Mutations in a nanobody directed at LAMTOR3

The target was the cnidarian Ragulator complex protein LAMTOR3: MTAVLGNYFQGLLSNIDGGLAFFVTDRNGVPIVKITNSKCPESATRASFLSTFAAATDQASKLGLSKNKRMICMYSSYQVVMFNYLPIVVTVIADSSANTGMILEMETEFSDVIEKMKSTILVKN

The starting nanobody, numbered sequentially rather than by an antibody scheme, was: QLQLVESGGGLVQAGGSMRLSCAASRNVRLDRAGWHRQAPGKQRELVAKIVVMFTTEADSVKGRFTISRDNTKNTVYLQMNSLKVEDTAVYYCAARAAGRPNWYWGQGTQVTVSS

Folding the sequences together gives this model.
Amino acid sequence: MTAVLGNYFQGLLSNIDGGLAFFVTDRNGVPIVKITNSKCPESATRASFLSTFAAATDQASKLGLSKNKRMICMYSSYQVVMFNYLPIVVTVIADSSANTGMILEMETEFSDVIEKMKSTILVKN
Amino acid sequence: QLQLVESGGGLVQAGGSMRLSCAASRNVRLDRAGWHRQAPGKQRELVAKIVVMFTTEADSVKGRFTISRDNTKNTVYLQMNSLKVEDTAVYYCAARAAGRPNWYWGQGTQVTVSS
């Protein structure tokens, strides 16, 4: 079961030219799915790194524009694209030169899978 | 190009069971697959689906029909138990290969439930 999800998300990461990591975590950065390659910076694998984006999207959701859906953080060598499916957070790490638009478009592929994972977590709580 | 071939349909008495199979023409992983049905004069409706590892059955068949997949055979199944006359329809398999956006449909297989 976990292997099936891992294979699915590994396939998604493989389709990103310049993709370094694909994380599916809870609010605290605890991984449900963790896919990385050898070029992924080790700091991006920490729960504290990943939980920062959950905190950020919570704050961004208080701006009177409704719930924040996505965040893109561009750095000199990397980019971080976060998708808000709280209590699940999806975080993609890629080279700064990777095609951000293609990463954003990947959401149309994985959104139904994440929503089903959300439903499973909510029922089991 | 992916082709899907349904089999297993036919005539069955009410209360009976039947298993439909949907075999892919190539050795591919099917991330998303499902069964739809269309009765005469009605619109096609989803019966059951698999999304990666998650299965869902329509309310009208829940508890009676079960969808499953065997990736080693590239085959999706629909086990139909406690069949009713209202289950009479042409059943279609639909699937999408891993990493590909296109949906493919089988030709359909007739299931007829007699009282």

All structures and binding outcomes described here were predicted by computation, and none was measured.

1. D31R/V52F was predicted to make binding much weaker than in the starting design, the initial reference. D31 in CDR1 had rested against target Y8, and V52 in CDR2 against target L5, Y8 and V113. Two larger side chains may have crowded this helical surface, but the mutant had no reliable pose to show it.

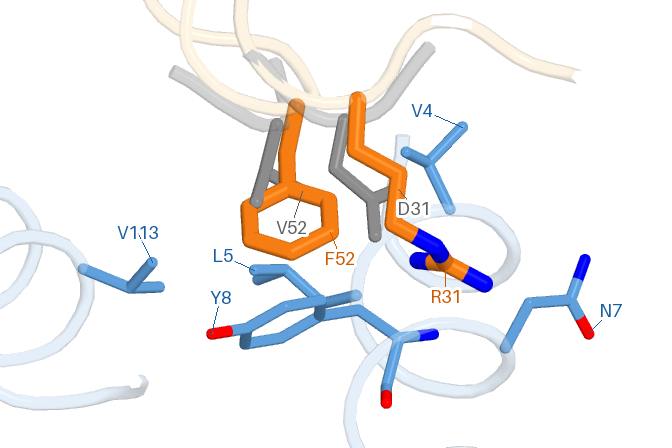
D31R/V52F overlaid on the reference pose near target L5, Y8 and V113, with old side chains gray, new ones orange and target residues blue. Each close-up shows one of several predicted models, with close polar atoms joined by dashes; the text goes by what most predictions agree on, which may be fewer bonds.

2. With D31S/V51L, modelled affinity was about preserved, and the reference was kept. S31 still met target Y8, while L51 in CDR2 settled against target D112 and V113, which valine had only grazed. The binder's G99 backbone gained a hydrogen bond to target E109, but R32 and T56 lost theirs to target Y8 and K116, so gains and losses may have cancelled.

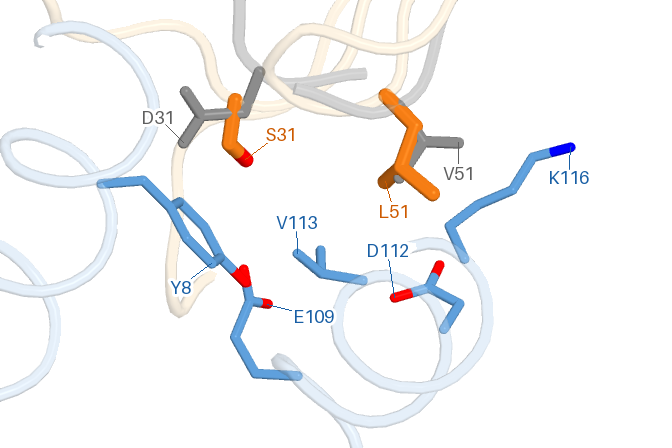
D31S/V51L with target Y8, E109, D112, V113 and K116.

3. After R32T/V51L/T55L, the binder was expected to bind far more loosely. R32 in CDR1 had formed salt bridges with target E109 and D112 and hydrogen bonds to target Y8 and the E109 backbone, whereas T55 had no stable contact. The mutant could not be placed with confidence. As V51L had been tolerated, losing arginine's charge and reach was the likeliest cause.

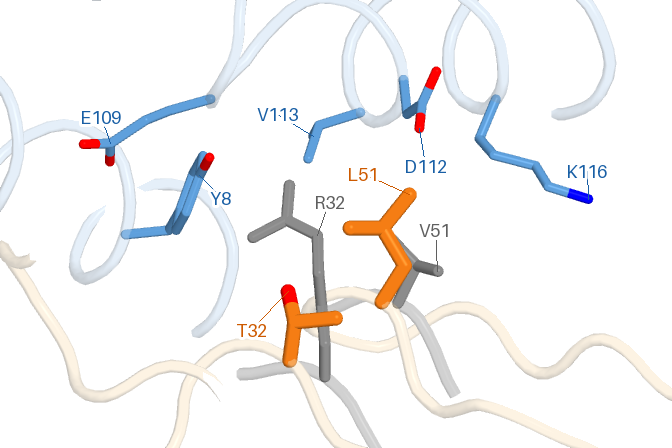
R32T and V51L with target Y8, E109, D112 and V113.

4. F54H/R96V left computed affinity greatly diminished. F54 in CDR2 had lain against target K116 and M117, and R96 in CDR3 had paired with target E109. No dependable pose emerged, and the more polar ring, the missing charge or both could have been responsible.

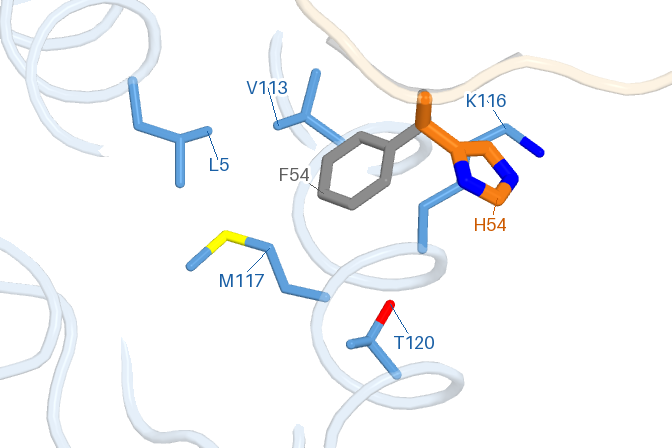
F54H overlaid on the reference pose near target K116 and M117.

5. If tested, R29L/F54E/R96K was expected to come out far behind the reference. R29 had only brushed target N7 and Y8, and lysine conserved the charge at binder position 96. Suspicion thus fell on F54E, which put a carboxylate where a ring had covered target M117, although the mutant's placement was uncertain.

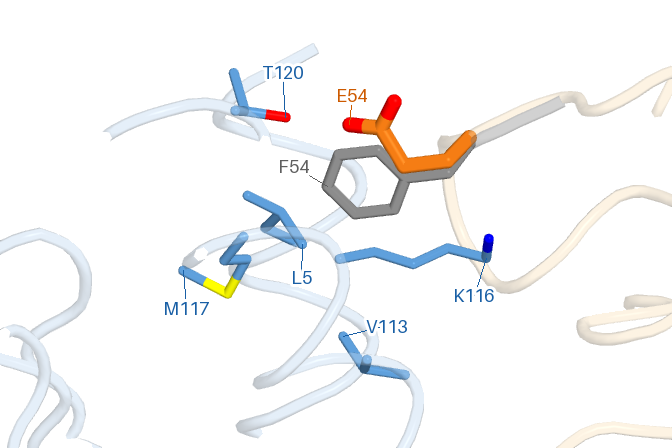
F54E overlaid on the reference pose near target V113, K116 and M117.

6. On this prediction, D31R/V51I would make binding much weaker. D31 had touched target Y8, and V51 had skimmed target D112 and V113. Isoleucine added only one carbon, and both mutants bearing R31 lacked a credible pose, suggesting that a long cation was unwelcome beside the binder's own R32.

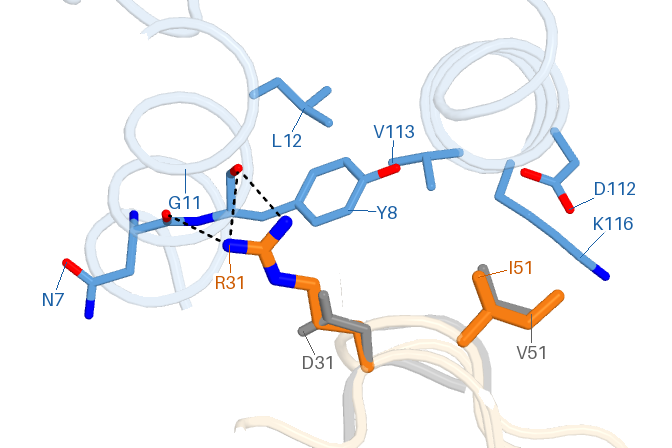
D31R/V51I with target Y8, D112 and V113.

7. Where R29L/V52Y/T56D was made, predicted affinity fell sharply. V52 had fitted among target L5, Y8 and V113, and T56 had hydrogen-bonded to target K116. A second setback with an aromatic residue at binder position 52 suggested limited room, but three mutations and an unresolved pose left the cause open.

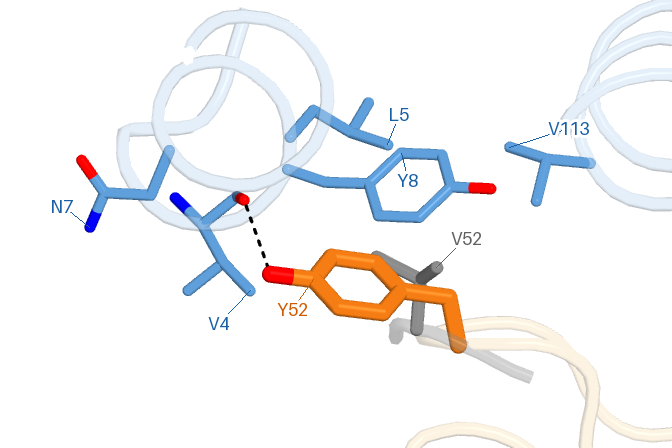
V52Y with target L5, Y8 and V113.

8. After V51I/G99L, the binder was predicted to bind far more tightly, and this mutant became the reference. G99 in CDR3 had made no lasting contact, whereas L99 lay against target L12, N15, M106 and E109, with a backbone hydrogen bond to E109. Binder A98 also reached target Y8, though R32 lost its hydrogen bond there. Since I51 remained marginal, burial of the leucine seemed the main gain.

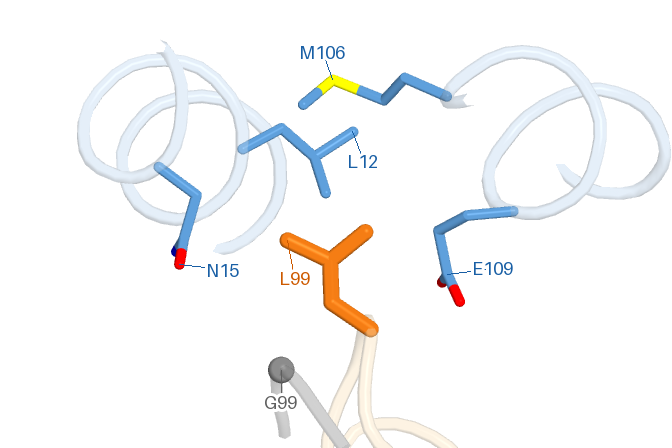
G99L with target L12, N15, M106 and E109.

9. For D31Y/L99Q, computed affinity was diminished relative to the new reference. Y31 still met target Y8, and Q99 added a hydrogen bond to target N15 but left M106. Binder V52 and A98 lost contact with target L5 and Y8, respectively, while R32 regained its bond to Y8. The added hydrogen bonds apparently did not repay the lost nonpolar contact.

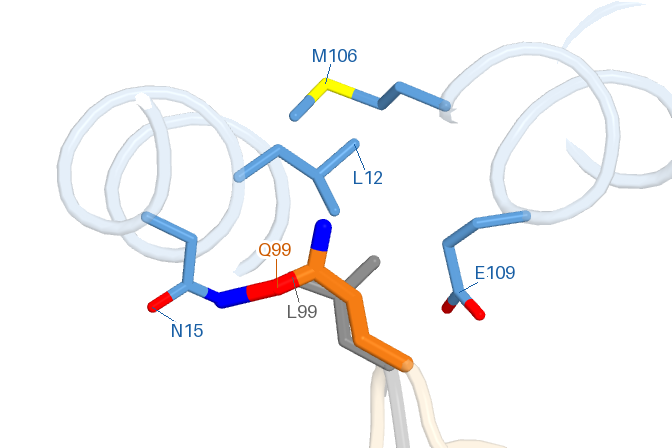
L99Q with target L12, N15, M106 and E109.

10. D31V/F54W/L99Y was expected to finish behind the reference if tested. V31 stayed against target Y8, and W54 added contacts with target L5 and V113 and a hydrogen bond to T120. Y99, however, gave up target L12 and the backbone bond to E109, perhaps because its rigid ring fitted less well than leucine.

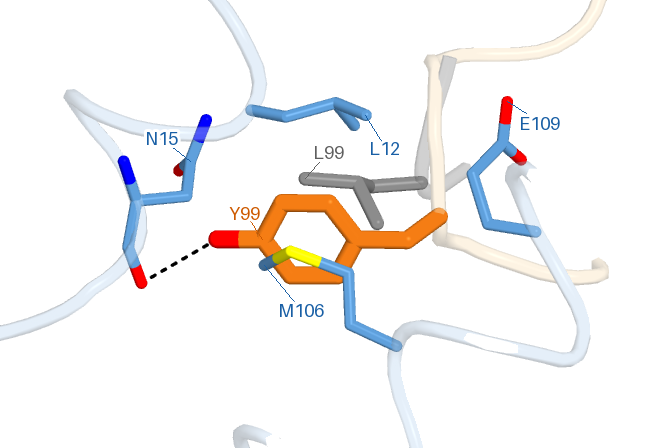
L99Y with target L12, N15, M106 and E109.

11. M53V/T56E/P101R was predicted to strengthen binding, and all three mutations were carried forward. In CDR2, V53 met target V4 and L5, where methionine had met T2 and L5, and E56 turned a glancing contact with target K116 into a salt bridge. R101 had no stable partner, and binder V52 lost touch with target V4 and V113. The new ion pair was a plausible contributor, though it was not isolated.

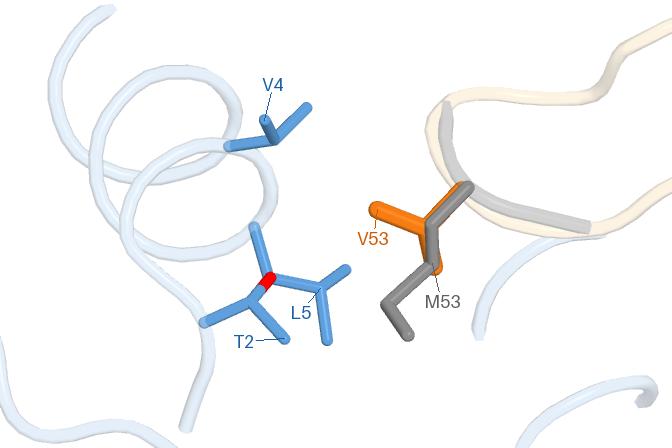
M53V with target T2, V4 and L5.

12. With D31I/L99N, modelled affinity slipped. I31 retained contact with target Y8, but binder A98 lost it, and N99 kept none of leucine's contacts with target L12, N15 and E109. A small amide was probably a poor match for this partly nonpolar patch.

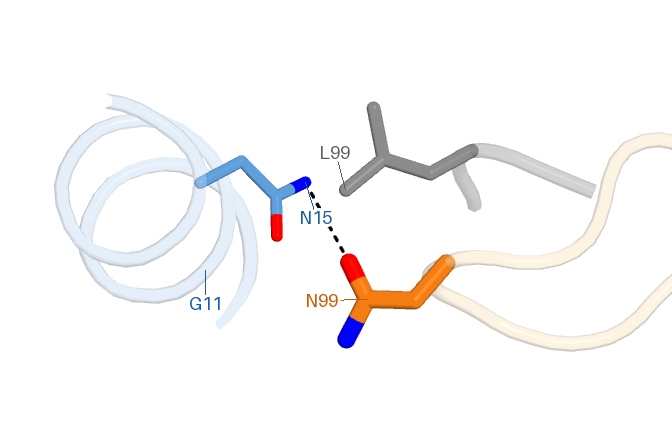
L99N near target G11 and N15, with the reference binder overlaid on the mutant pose.

13. After D31T/R96K, the binder was expected to bind more tightly, and the mutant became the reference. T31 still rested on target Y8, and K96 kept the salt bridge to target E109. Binder I51 gained contact with target D112, while E56 fitted less closely against target K116. These small shifts did not clearly explain the gain.

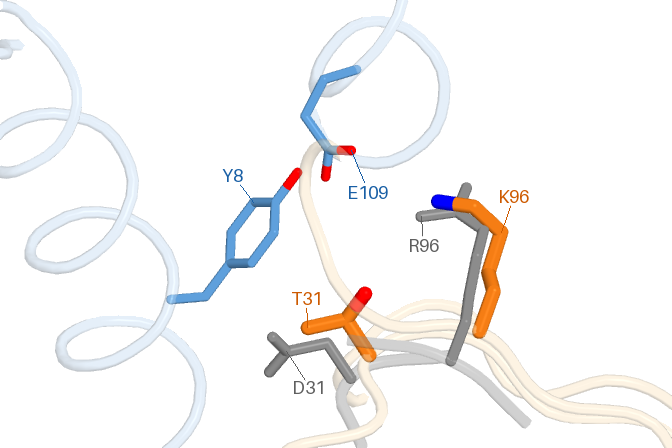
D31T/R96K with target Y8 and E109.

14. R29K/R101H left predicted affinity about the same and was not adopted. K29 lost only a faint contact with target N7, and neither residue at binder position 101 engaged the target steadily. Both sites appeared peripheral.

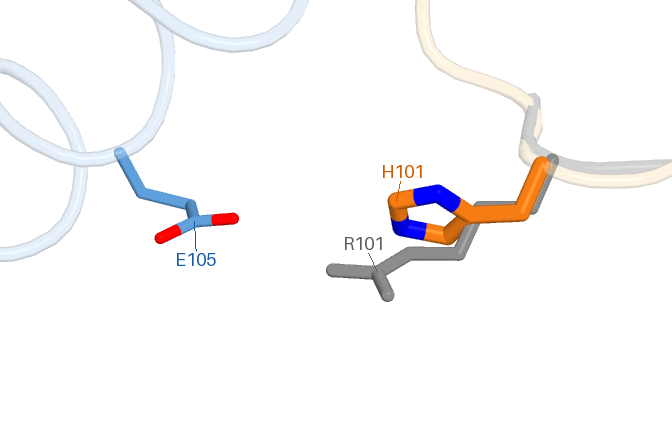
R101H with target E105.

15. If tested, R29K/R32N was expected to fall far behind the reference. N32 retained none of arginine's bonds to target Y8, E109 and D112. Because R29K had just been tolerated, the loss pointed to R32N, whose short, neutral side chain presumably could not bridge the two carboxylates.

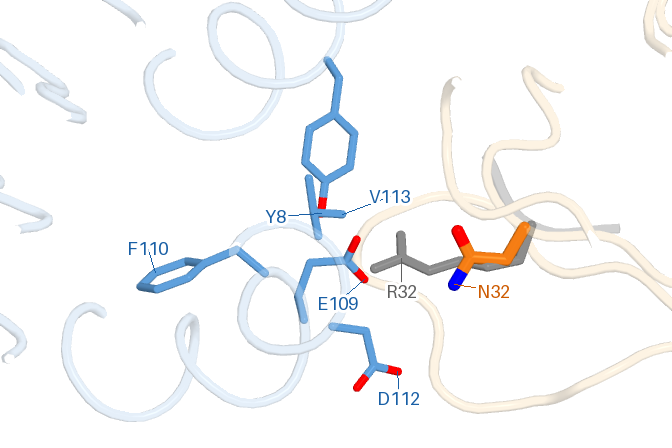
R32N with target Y8, E109 and D112.

16. By prediction, R32I/L99V would make binding much weaker. I32 only grazed target Y8 and E109 and could form no salt bridges, while the shorter V99 lost hold of target L12, N15, M106 and E109. Nonpolar character alone seemed insufficient, although the two effects could not be separated.

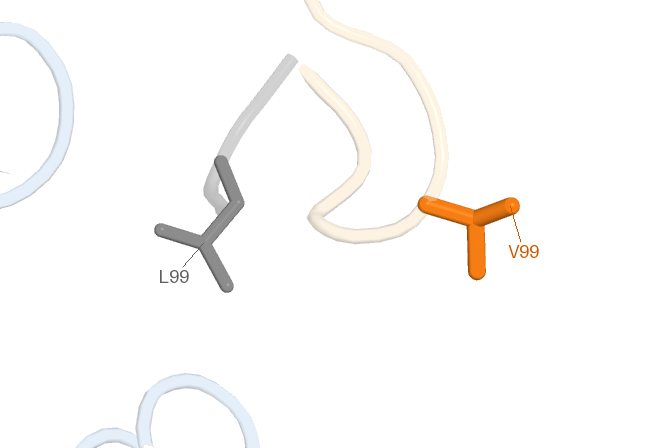
L99V with the reference binder overlaid on the mutant pose and no target residue near enough to draw.

17. Where A98Y/L99R was made, computed affinity dropped steeply. A98 had lightly touched target Y8 and E109, whereas Y98 lay on target G11 and hydrogen-bonded to N15 and the G11 and L12 backbones. R99 engaged only target N15, abandoning L12, M106 and E109. Again, new polar contacts apparently failed to replace the leucine's fit.

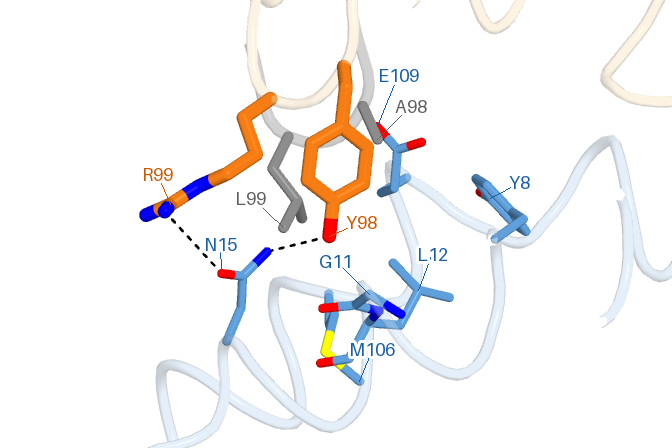
A98Y/L99R with target G11, L12, N15, M106 and E109.

18. After R32L/A98S, the binder was predicted to bind far more loosely. L32 kept only a trace of contact with target E109, and S98 had no steady partner. Binder L99, though unchanged, lost target M106 and its backbone bond to E109, suggesting that the CDR1 and CDR3 contacts depended on their neighbors.

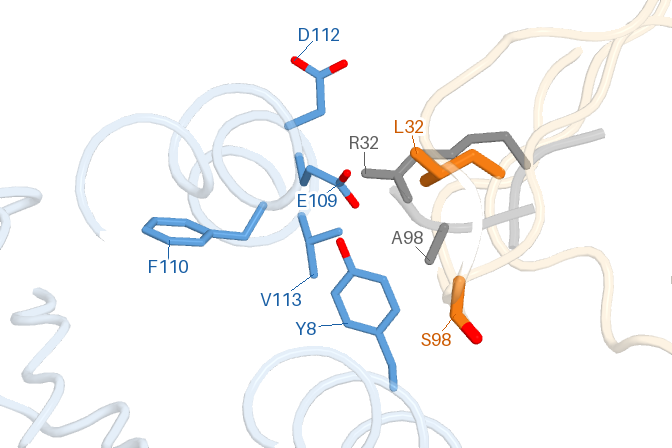
R32L/A98S with target Y8, E109 and D112.

19. V52S/F54Y left modelled affinity greatly diminished. V52 had met target L5 and Y8, and F54 target K116 and M117. Each mutation brought a hydroxyl to a largely nonpolar contact, where shedding water may have been costly, but there was no trustworthy pose to confirm this.

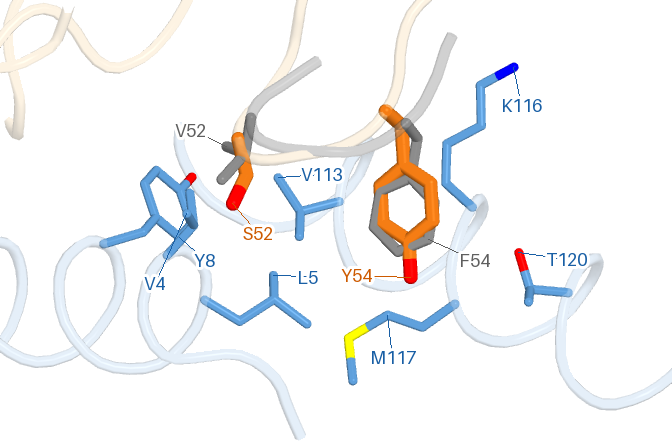
V52S/F54Y overlaid on the reference pose near target L5, Y8, K116 and M117.

The best design was mutant 13, which carried D31T/V51I/M53V/T56E/R96K/G99L/P101R. It had a confidently modelled interface and was predicted to bind far better than the starting nanobody. Its sequence was: QLQLVESGGGLVQAGGSMRLSCAASRNVRLTRAGWHRQAPGKQRELVAKIIVVFTEEADSVKGRFTISRDNTKNTVYLQMNSLKVEDTAVYYCAAKAALRRNWYWGQGTQVTVSS

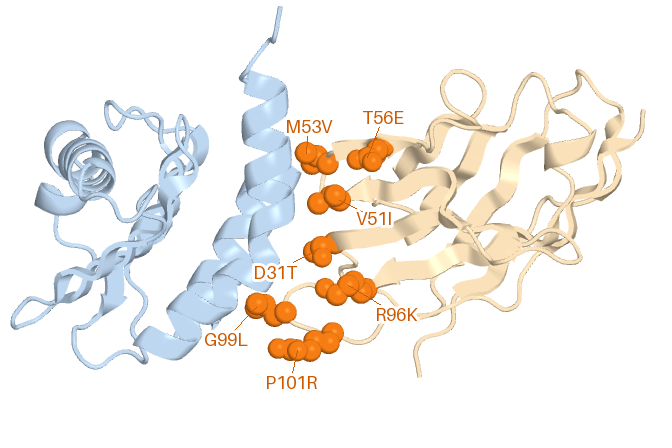
The whole final complex, with the target pale blue, the binder pale orange and side chains that differ from the start as orange spheres.

Overall, the predictions favored a binder that paired with the charges on the target's helices and covered the nonpolar surface beside them. Arginine at binder position 32 joined target Y8, E109 and D112, supported by K96 opposite target E109 and E56 opposite target K116. Leucine at binder position 99 best suited target L12, N15 and M106. In CDR2, the favored design placed I51 against target D112, V113 and K116, compact valines at 52 and 53 against target V4, L5 and Y8, and F54 against target K116 and M117. Binder position 31 met target Y8 with several side chains, threonine being the one retained.

The predictions disfavored every mutant that replaced binder R32, V52, F54 or L99, and both that put arginine at position 31. Those mutations always came with others, so their individual costs were inferred. The recurring exchange to avoid was giving up a close nonpolar fit for extra hydrogen bonds.